Scientist: The target is a DNA-binding transcriptional regulator of the PadR family, from Bacillales: MKEMLPLTEAFYYILIVLYTEPSHGYGIMQDTEKRSGGRVKIGAGTLYTALNTLLNKGLIELYPVPEGTDARRKMYAITEMGKQVVEAEVARLEELVQVGRQALITNKR

Where does it meet this starting minibinder? SEIVRSPRAQVRDAESLSLYMGDYGLVSPDLKREIARIRREFDAFDAISSGLSAAEAQRQADVLFAQLKSYEEKLDRALAQ

Predicted structure:
């Protein structure tokens, strides 16, 4: 679990998007940009490298597309392991924020 | 990159993205023809690549990957507009 942390921002946003619902590559790109206020924009090549890495790590999986859908269309869903990794990353980030804020308060005197 | 994917796998990922972007009008007829052509060229290369020398296979693969990278940049421009 901890050997998968810290996540890159791309991995983090992909997993957060898929934490809420299954999605496809374009949907992941749109939701990432939206959630990051326009700061994080995953390019086409970077997207599929990241998705394949997450697939191989077992953090996401292919999700069934509706019958009759073009077989070339792919959708993804987060796995239980992927959910646990996201939750661990959020906890790690919360600790970092708390420690940092305390240090900033202490040293402003 | 963490994972080496076959040329065919990379083209199919670009196709999937193109199909979904197409639902939103982001992929022109020219772009649709371009990815279809690129896929045919990758399939043709796959069919013969085991019979090529390593150097020749690499040269042909490099041309195909450059075409795919150029296509991906066009998709990224479509996303930005």
């Amino acid at each position: 679990m901890k050997e998968m942390l810290p996540l890159t921002e791309a991995f983090y946003y992909i997993l957060i998007v898929l934490y809420t619902e299954p999605s496809h590559g374009y949907g992941i790109m749109q939701d990432t940009e939206k959630r990051s206020g326009g700061r994080v924009k995953i390019g086409a090549g970077t997207l599929y490298t990241a998705l394949n890495t997450l697939l191989n790590k077992g953090l996401i999986e292919l999700y069934p597309v509706p019958e009759g859908t073009d077989a070339r269309r792919k959708m993804y869903a987060i796995t239980e392991m992927g959910k646990q990794v996201v939750e661990a990353e959020v906890a790690r980030l919360e600790e970092l924020v708390q420690v940092g804020r305390q240090a900033l308060i202490t040293n402003k005197r | 990159s963490e994972i080496v994917r076959s040329p065919r796998a990379q083209v199919r990922d670009a196709e999937s993205l193109s199909l979904y972007m197409g639902d939103y009008g982001l992929v022109s007829p020219d772009l649709k023809r371009e990815i279809a052509r690129i896929r045919r060229e990758f399939d043709a290369f796959d069919a013969i690549s085991s019979g090529l020398s390593a150097a020749e296979a690499q040269r042909q693969a490099d041309v195909l990957f450059a075409q795919l990278k150029s296509y991906e940049e066009k998709l990224d421009r479509a996303l930005a507009q």

Colleague: Binder helices 1 and 3 lie against a helical surface bearing the target's Y26, A44 and Y48, and helix 1 also meets its basic loop, R72 to K74. All structures and binding effects here come from computation, not measurement. Each variant is built on the best design so far, the template.

Scientist: Would E2I with L17V be a step backward?

Colleague: Yes, predicted binding worsens sharply, with no reliable pose. In helix 1, E2 only grazes the target, while L17 nestles among target Y26, M29, A44 and Y48. Valine may be too short there, though neither swap is tested alone.

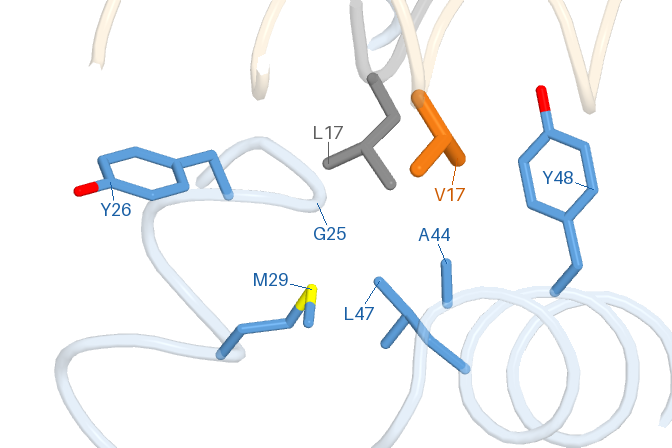
L17V near Y26 and Y48, with the old side chain gray, the new orange and target residues blue. Throughout, dashed lines are the polar contacts of just the one model drawn; the text counts only contacts that most of the models share.

Scientist: Which binds more strongly, the template or Y20F with D62N?

Colleague: The template is predicted far stronger. Binder Y20 rests against target H24, R73 and K74, while D62, in helix 3, has no lasting contact. Losing tyrosine's hydroxyl may matter, but the variant's placement is too uncertain to tell.

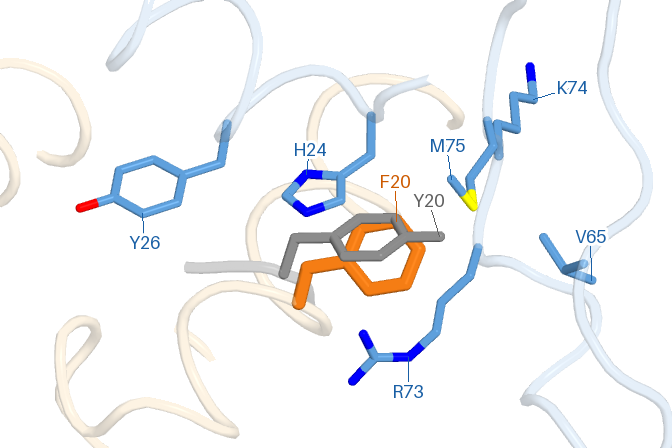
Y20F overlaid on the template's pose, near target H24, R73 and K74.

Scientist: Is the binder improved by L17F with Y20F?

Colleague: It appears not; modelled binding falls steeply, leaving no clear pose. The hydroxyl goes again, and a ring at binder position 17 could crowd target Y26 and Y48.

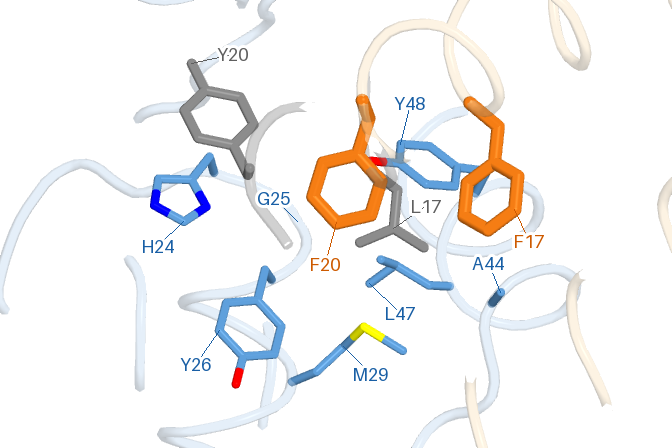
L17F and Y20F overlaid on the template's pose, near target H24, Y26 and Y48.

Scientist: Would L19R with L79K set it back?

Colleague: Yes, badly, in the prediction. Binder L19 lies along target R72 and R73, and helix 3's L79 touches target Y26 and M29. No dependable pose emerges, but positive charges plausibly suit neither the basic loop nor that hydrophobic patch.

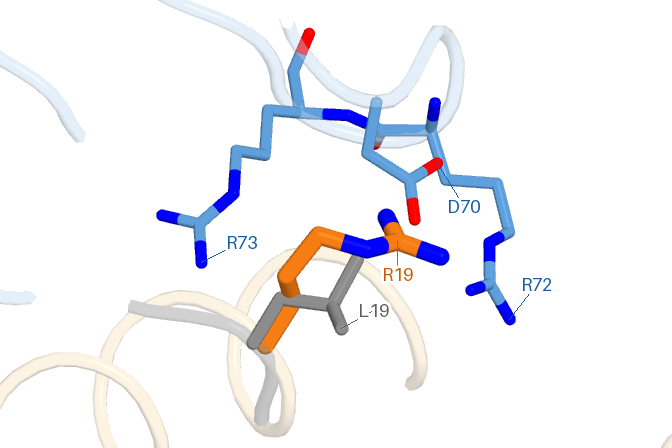
L19R overlaid on the template's pose, near target D70, R72 and R73.

Scientist: How does A9T with E72F rank against the template?

Colleague: The variant is predicted far stronger and becomes the template. In helix 3, E72 touches only target A44, whereas F72 also reaches Y48, suggesting that an aromatic ring covers this surface better than a charge. Binder T9 just brushes target N52. Elsewhere, binder R12 gains a hydrogen bond to target A71, while binder L17 loses target M29 and A44.

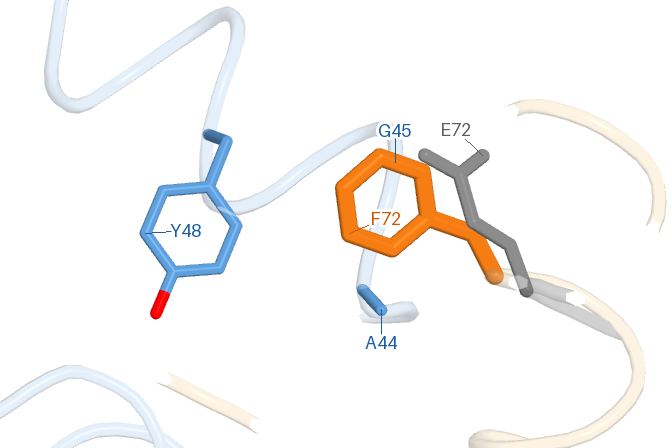
E72F beside target A44, G45 and Y48.

Scientist: Does E15W with L26I improve it?

Colleague: Apparently not; computed binding is much weaker. Binder position 15 still touches target R72, and loop position 26 still touches target Y26. However, binder F72 loses target Y48, and binder R39 comes near target R72, where like charges may repel.

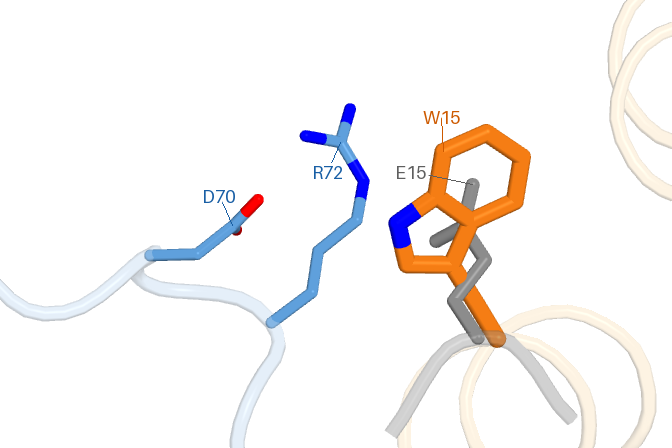
E15W beside target D70 and R72.

Scientist: Would R12I be a step backward?

Colleague: Yes, a large predicted one, with no trustworthy pose. Binder R12 hydrogen-bonds to the backbone of target A71. Isoleucine's side chain offers no polar substitute, which may explain the loss.

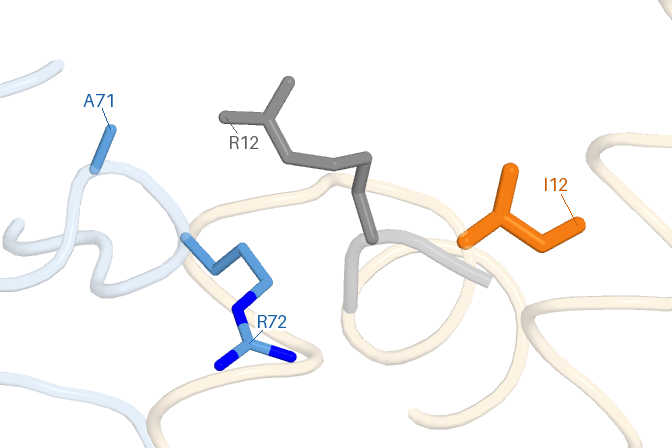
R12I overlaid on the template's pose, near target A71 and R72.

Scientist: Rank R5H with Y20H against the template.

Colleague: The template is expected to bind more strongly. Binder H5 loses arginine's contact with target N52, while H20 keeps target H24 and R73. The hydrogen bonds from binder R12 and L19 to the target loop also vanish, perhaps loosening helix 1.

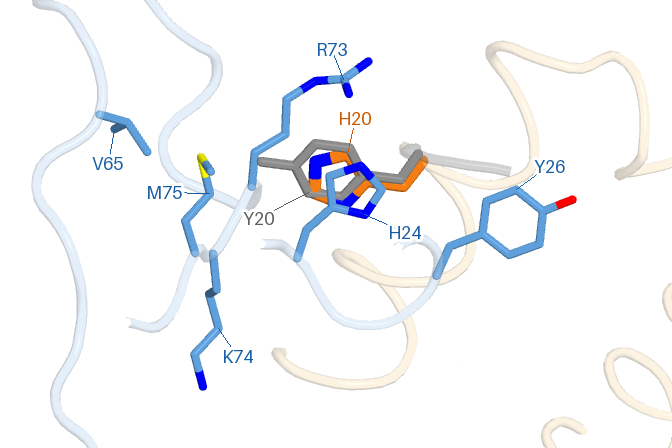
Y20H beside target H24 and R73.

Scientist: Is Y20L with D76L an improvement?

Colleague: It appears not; predicted binding drops heavily, and the pose is unresolved. Binder position 20 loses its ring, and helix 3 loses D76, which sits against target G43 and hydrogen-bonds to the A44 backbone. A leucine side chain cannot make that bond.

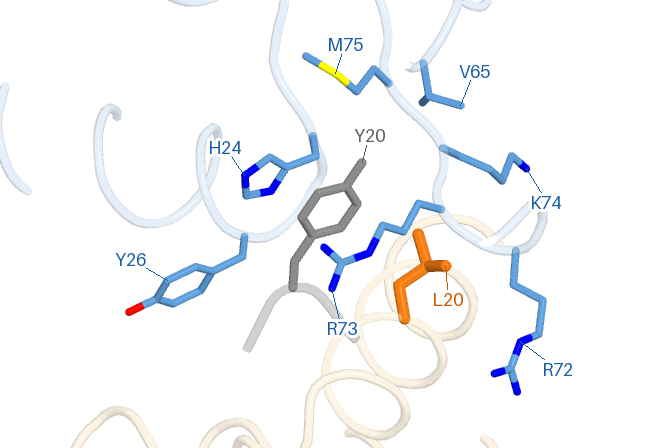
Y20L overlaid on the template's pose, near target H24 and R73.

Scientist: Would F72N set the binder back?

Colleague: Yes, modelled binding worsens greatly. Binder N72 keeps target A44 but loses Y48. This lone swap supports the idea that the large ring matters, since a small polar amide cannot cover the same surface.

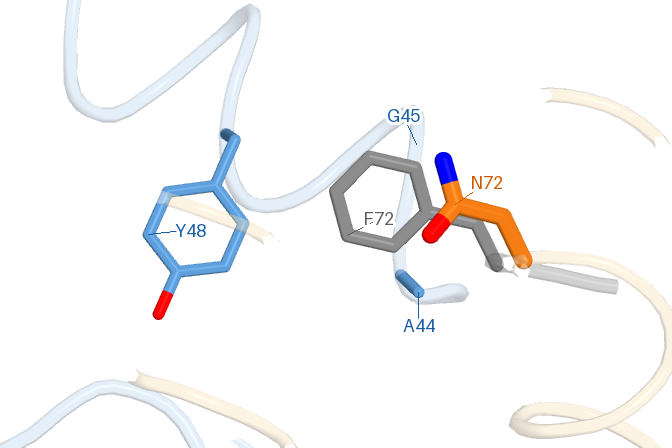
F72N beside target A44, G45 and Y48.

Scientist: Which is stronger, L17M with M21Y or the template?

Colleague: The template, by a wide predicted margin. Binder L17 and M21 both lean on target Y26, with L17 also reaching Y48. A longer chain beside a bulkier ring may fit poorly, though the variant has no firm pose to show it.

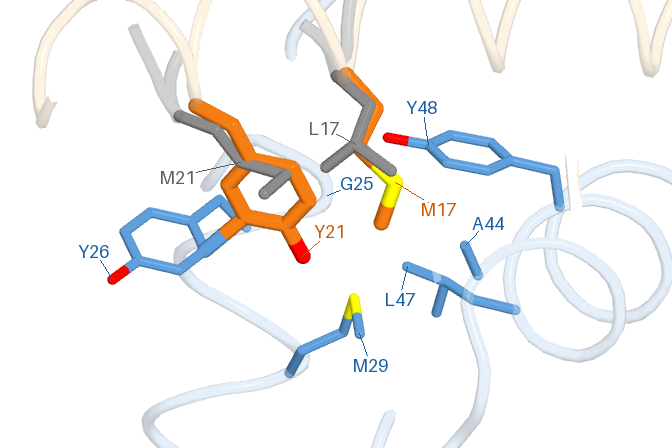
L17M and M21Y beside target Y26, M29 and Y48.

Scientist: Is the binder improved by L19K with F72A?

Colleague: It appears not; computed binding is far poorer, and placement uncertain. Alanine removes the ring that meets target Y48, while lysine replaces a leucine lying against target D70, R72 and R73, possibly repelling the arginines.

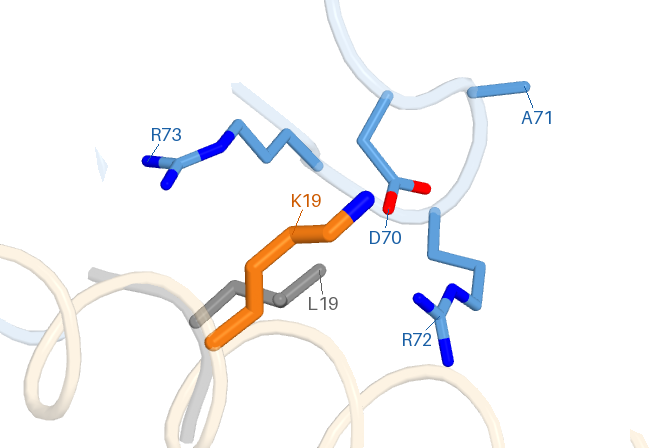
L19K overlaid on the template's pose, near target D70, R72 and R73.

Scientist: Would D23W be a step backward?

Colleague: Yes, predicted binding plunges, without a convincing pose. D23, in binder helix 1, forms a salt bridge with target R73. Bulky, neutral tryptophan cannot, so that charge pair probably matters.

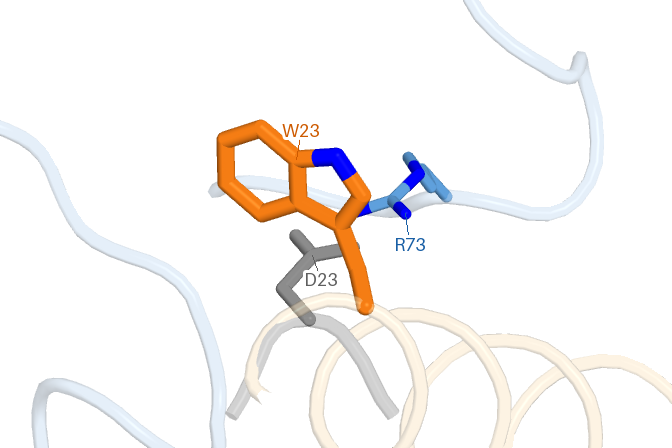
D23W overlaid on the template's pose, near target R73.

Scientist: How does R5Q with L17Y rank?

Colleague: Far below the template in predicted binding. Binder R5 touches target N52, and L17 fits against target Y26 and Y48. Tyrosine may be too large there, but the new contacts cannot be placed reliably.

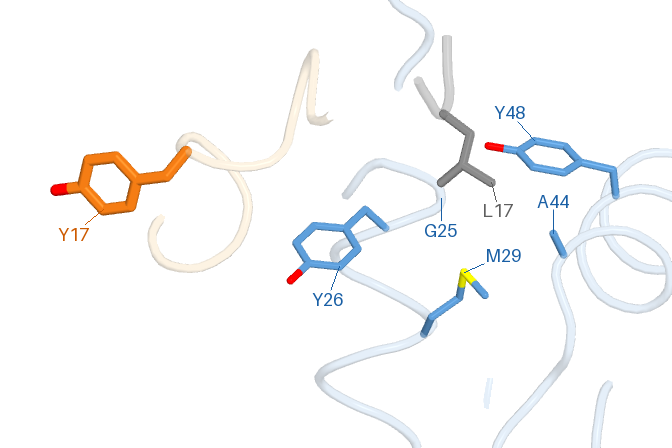
L17Y overlaid on the template's pose, near target Y26 and Y48.

Scientist: Does Y20F with D76E improve things?

Colleague: Apparently not; modelled binding is much worse, with no settled pose. Besides the lost hydroxyl at binder position 20, glutamate's extra carbon could misplace the carboxylate that bonds to the backbone of target A44.

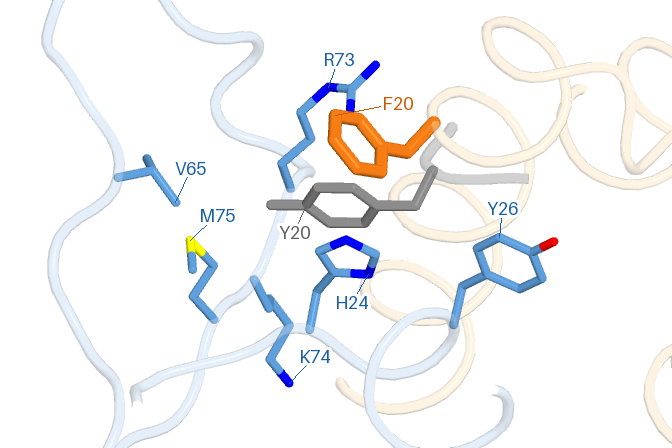
Y20F overlaid on the template's pose, near target H24 and R73.

Scientist: Would R12E be a step backward?

Colleague: No, a predicted step forward, and it becomes the template. Binder position 12 trades its hydrogen bond to target A71 for a salt bridge with K74, although binder E15 loses target R72. Arginine and glutamate each find a polar partner, which may be why both fare better than isoleucine, and the acid complements the basic loop.

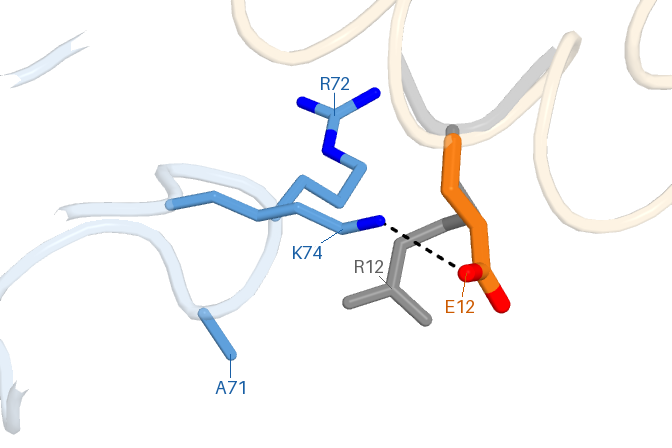
R12E beside target A71, R72 and K74.

Scientist: Rank S16V with Y20W against the template.

Colleague: The template is predicted to bind far more strongly. Binder V16 loses serine's hydrogen bond to the backbone of target K74. Binder W20 bonds to that backbone instead and adds target M75, but binder E12 and D13 lose their salt bridges to K74. Those losses seem to outweigh the added packing.

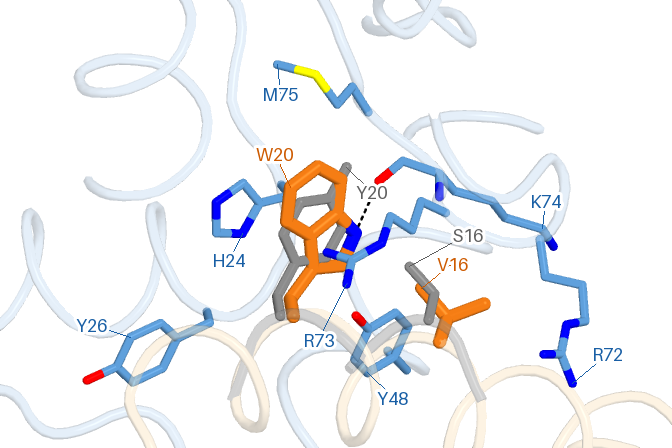
S16V and Y20W beside target H24, R73, K74 and M75.

Scientist: Is the binder improved by P7V with L79A?

Colleague: It appears so; predicted binding strengthens, making this the template. Binder position 7 has no persistent target contact either way, and A79 only skims target Y26, where leucine meets both Y26 and M29. The contacts don't explain the gain, though replacing proline might steady helix 1.

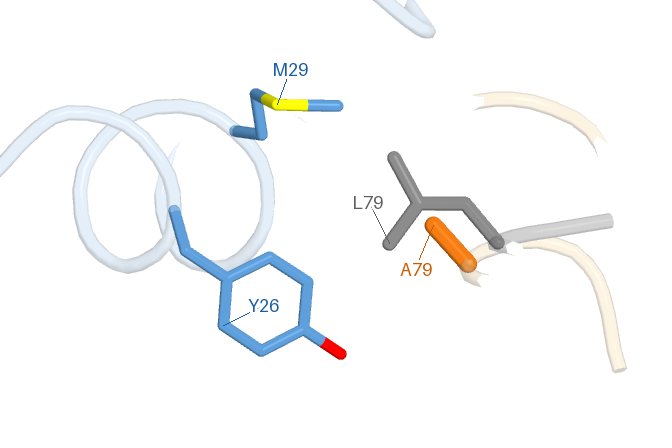
L79A beside target Y26 and M29.

Scientist: Would D13Q with S16E set it back?

Colleague: Yes, computed binding worsens. Binder Q13 keeps target Y48 and N52 but loses the salt bridge to K74. Binder E16 hydrogen-bonds to target Y48 and Y76 instead of the K74 backbone, apparently too little compensation.

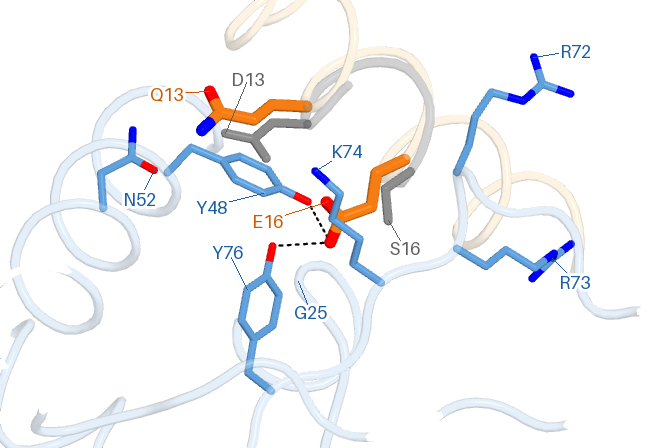
D13Q and S16E beside target Y48, N52, K74 and Y76.

Scientist: Which design comes out best overall?

Colleague: The one carrying P7V, A9T, R12E, E72F and L79A, predicted to bind far better than the start, with a confidently modelled interface: SEIVRSVRTQVEDAESLSLYMGDYGLVSPDLKREIARIRREFDAFDAISSGLSAAEAQRQADVLFAQLKSYFEKLDRAAAQ

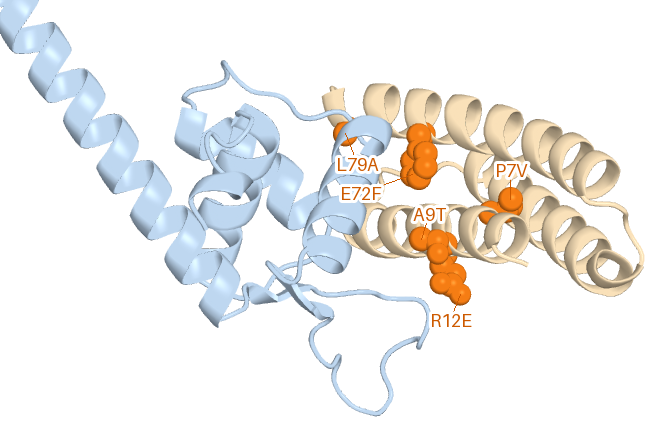
The final complex, target pale blue and binder pale orange, with side chains that differ from the start as orange spheres.

Scientist: What does this target want from a binder?

Colleague: The predictions favor acids facing its basic loop: binder E12 and D13 for target K74, and binder D23 for target R73. They also favor an aromatic ring at binder position 72, across target A44, G45 and Y48. Short polar side chains, binder S16 and D76, supply hydrogen bonds to the target's backbone.

Around these, they favor keeping binder L17 and M21 against target Y26, L19 along the target loop, and Y20 against target H24 and R73. Only binder positions 12, 23 and 72 are tested alone, so the other preferences are less certain. The predictions argue against hydrophobic replacements at 12 or 23, a small side chain at 72, positive charge at 19, and extra packing bought at the cost of the salt bridges to target K74.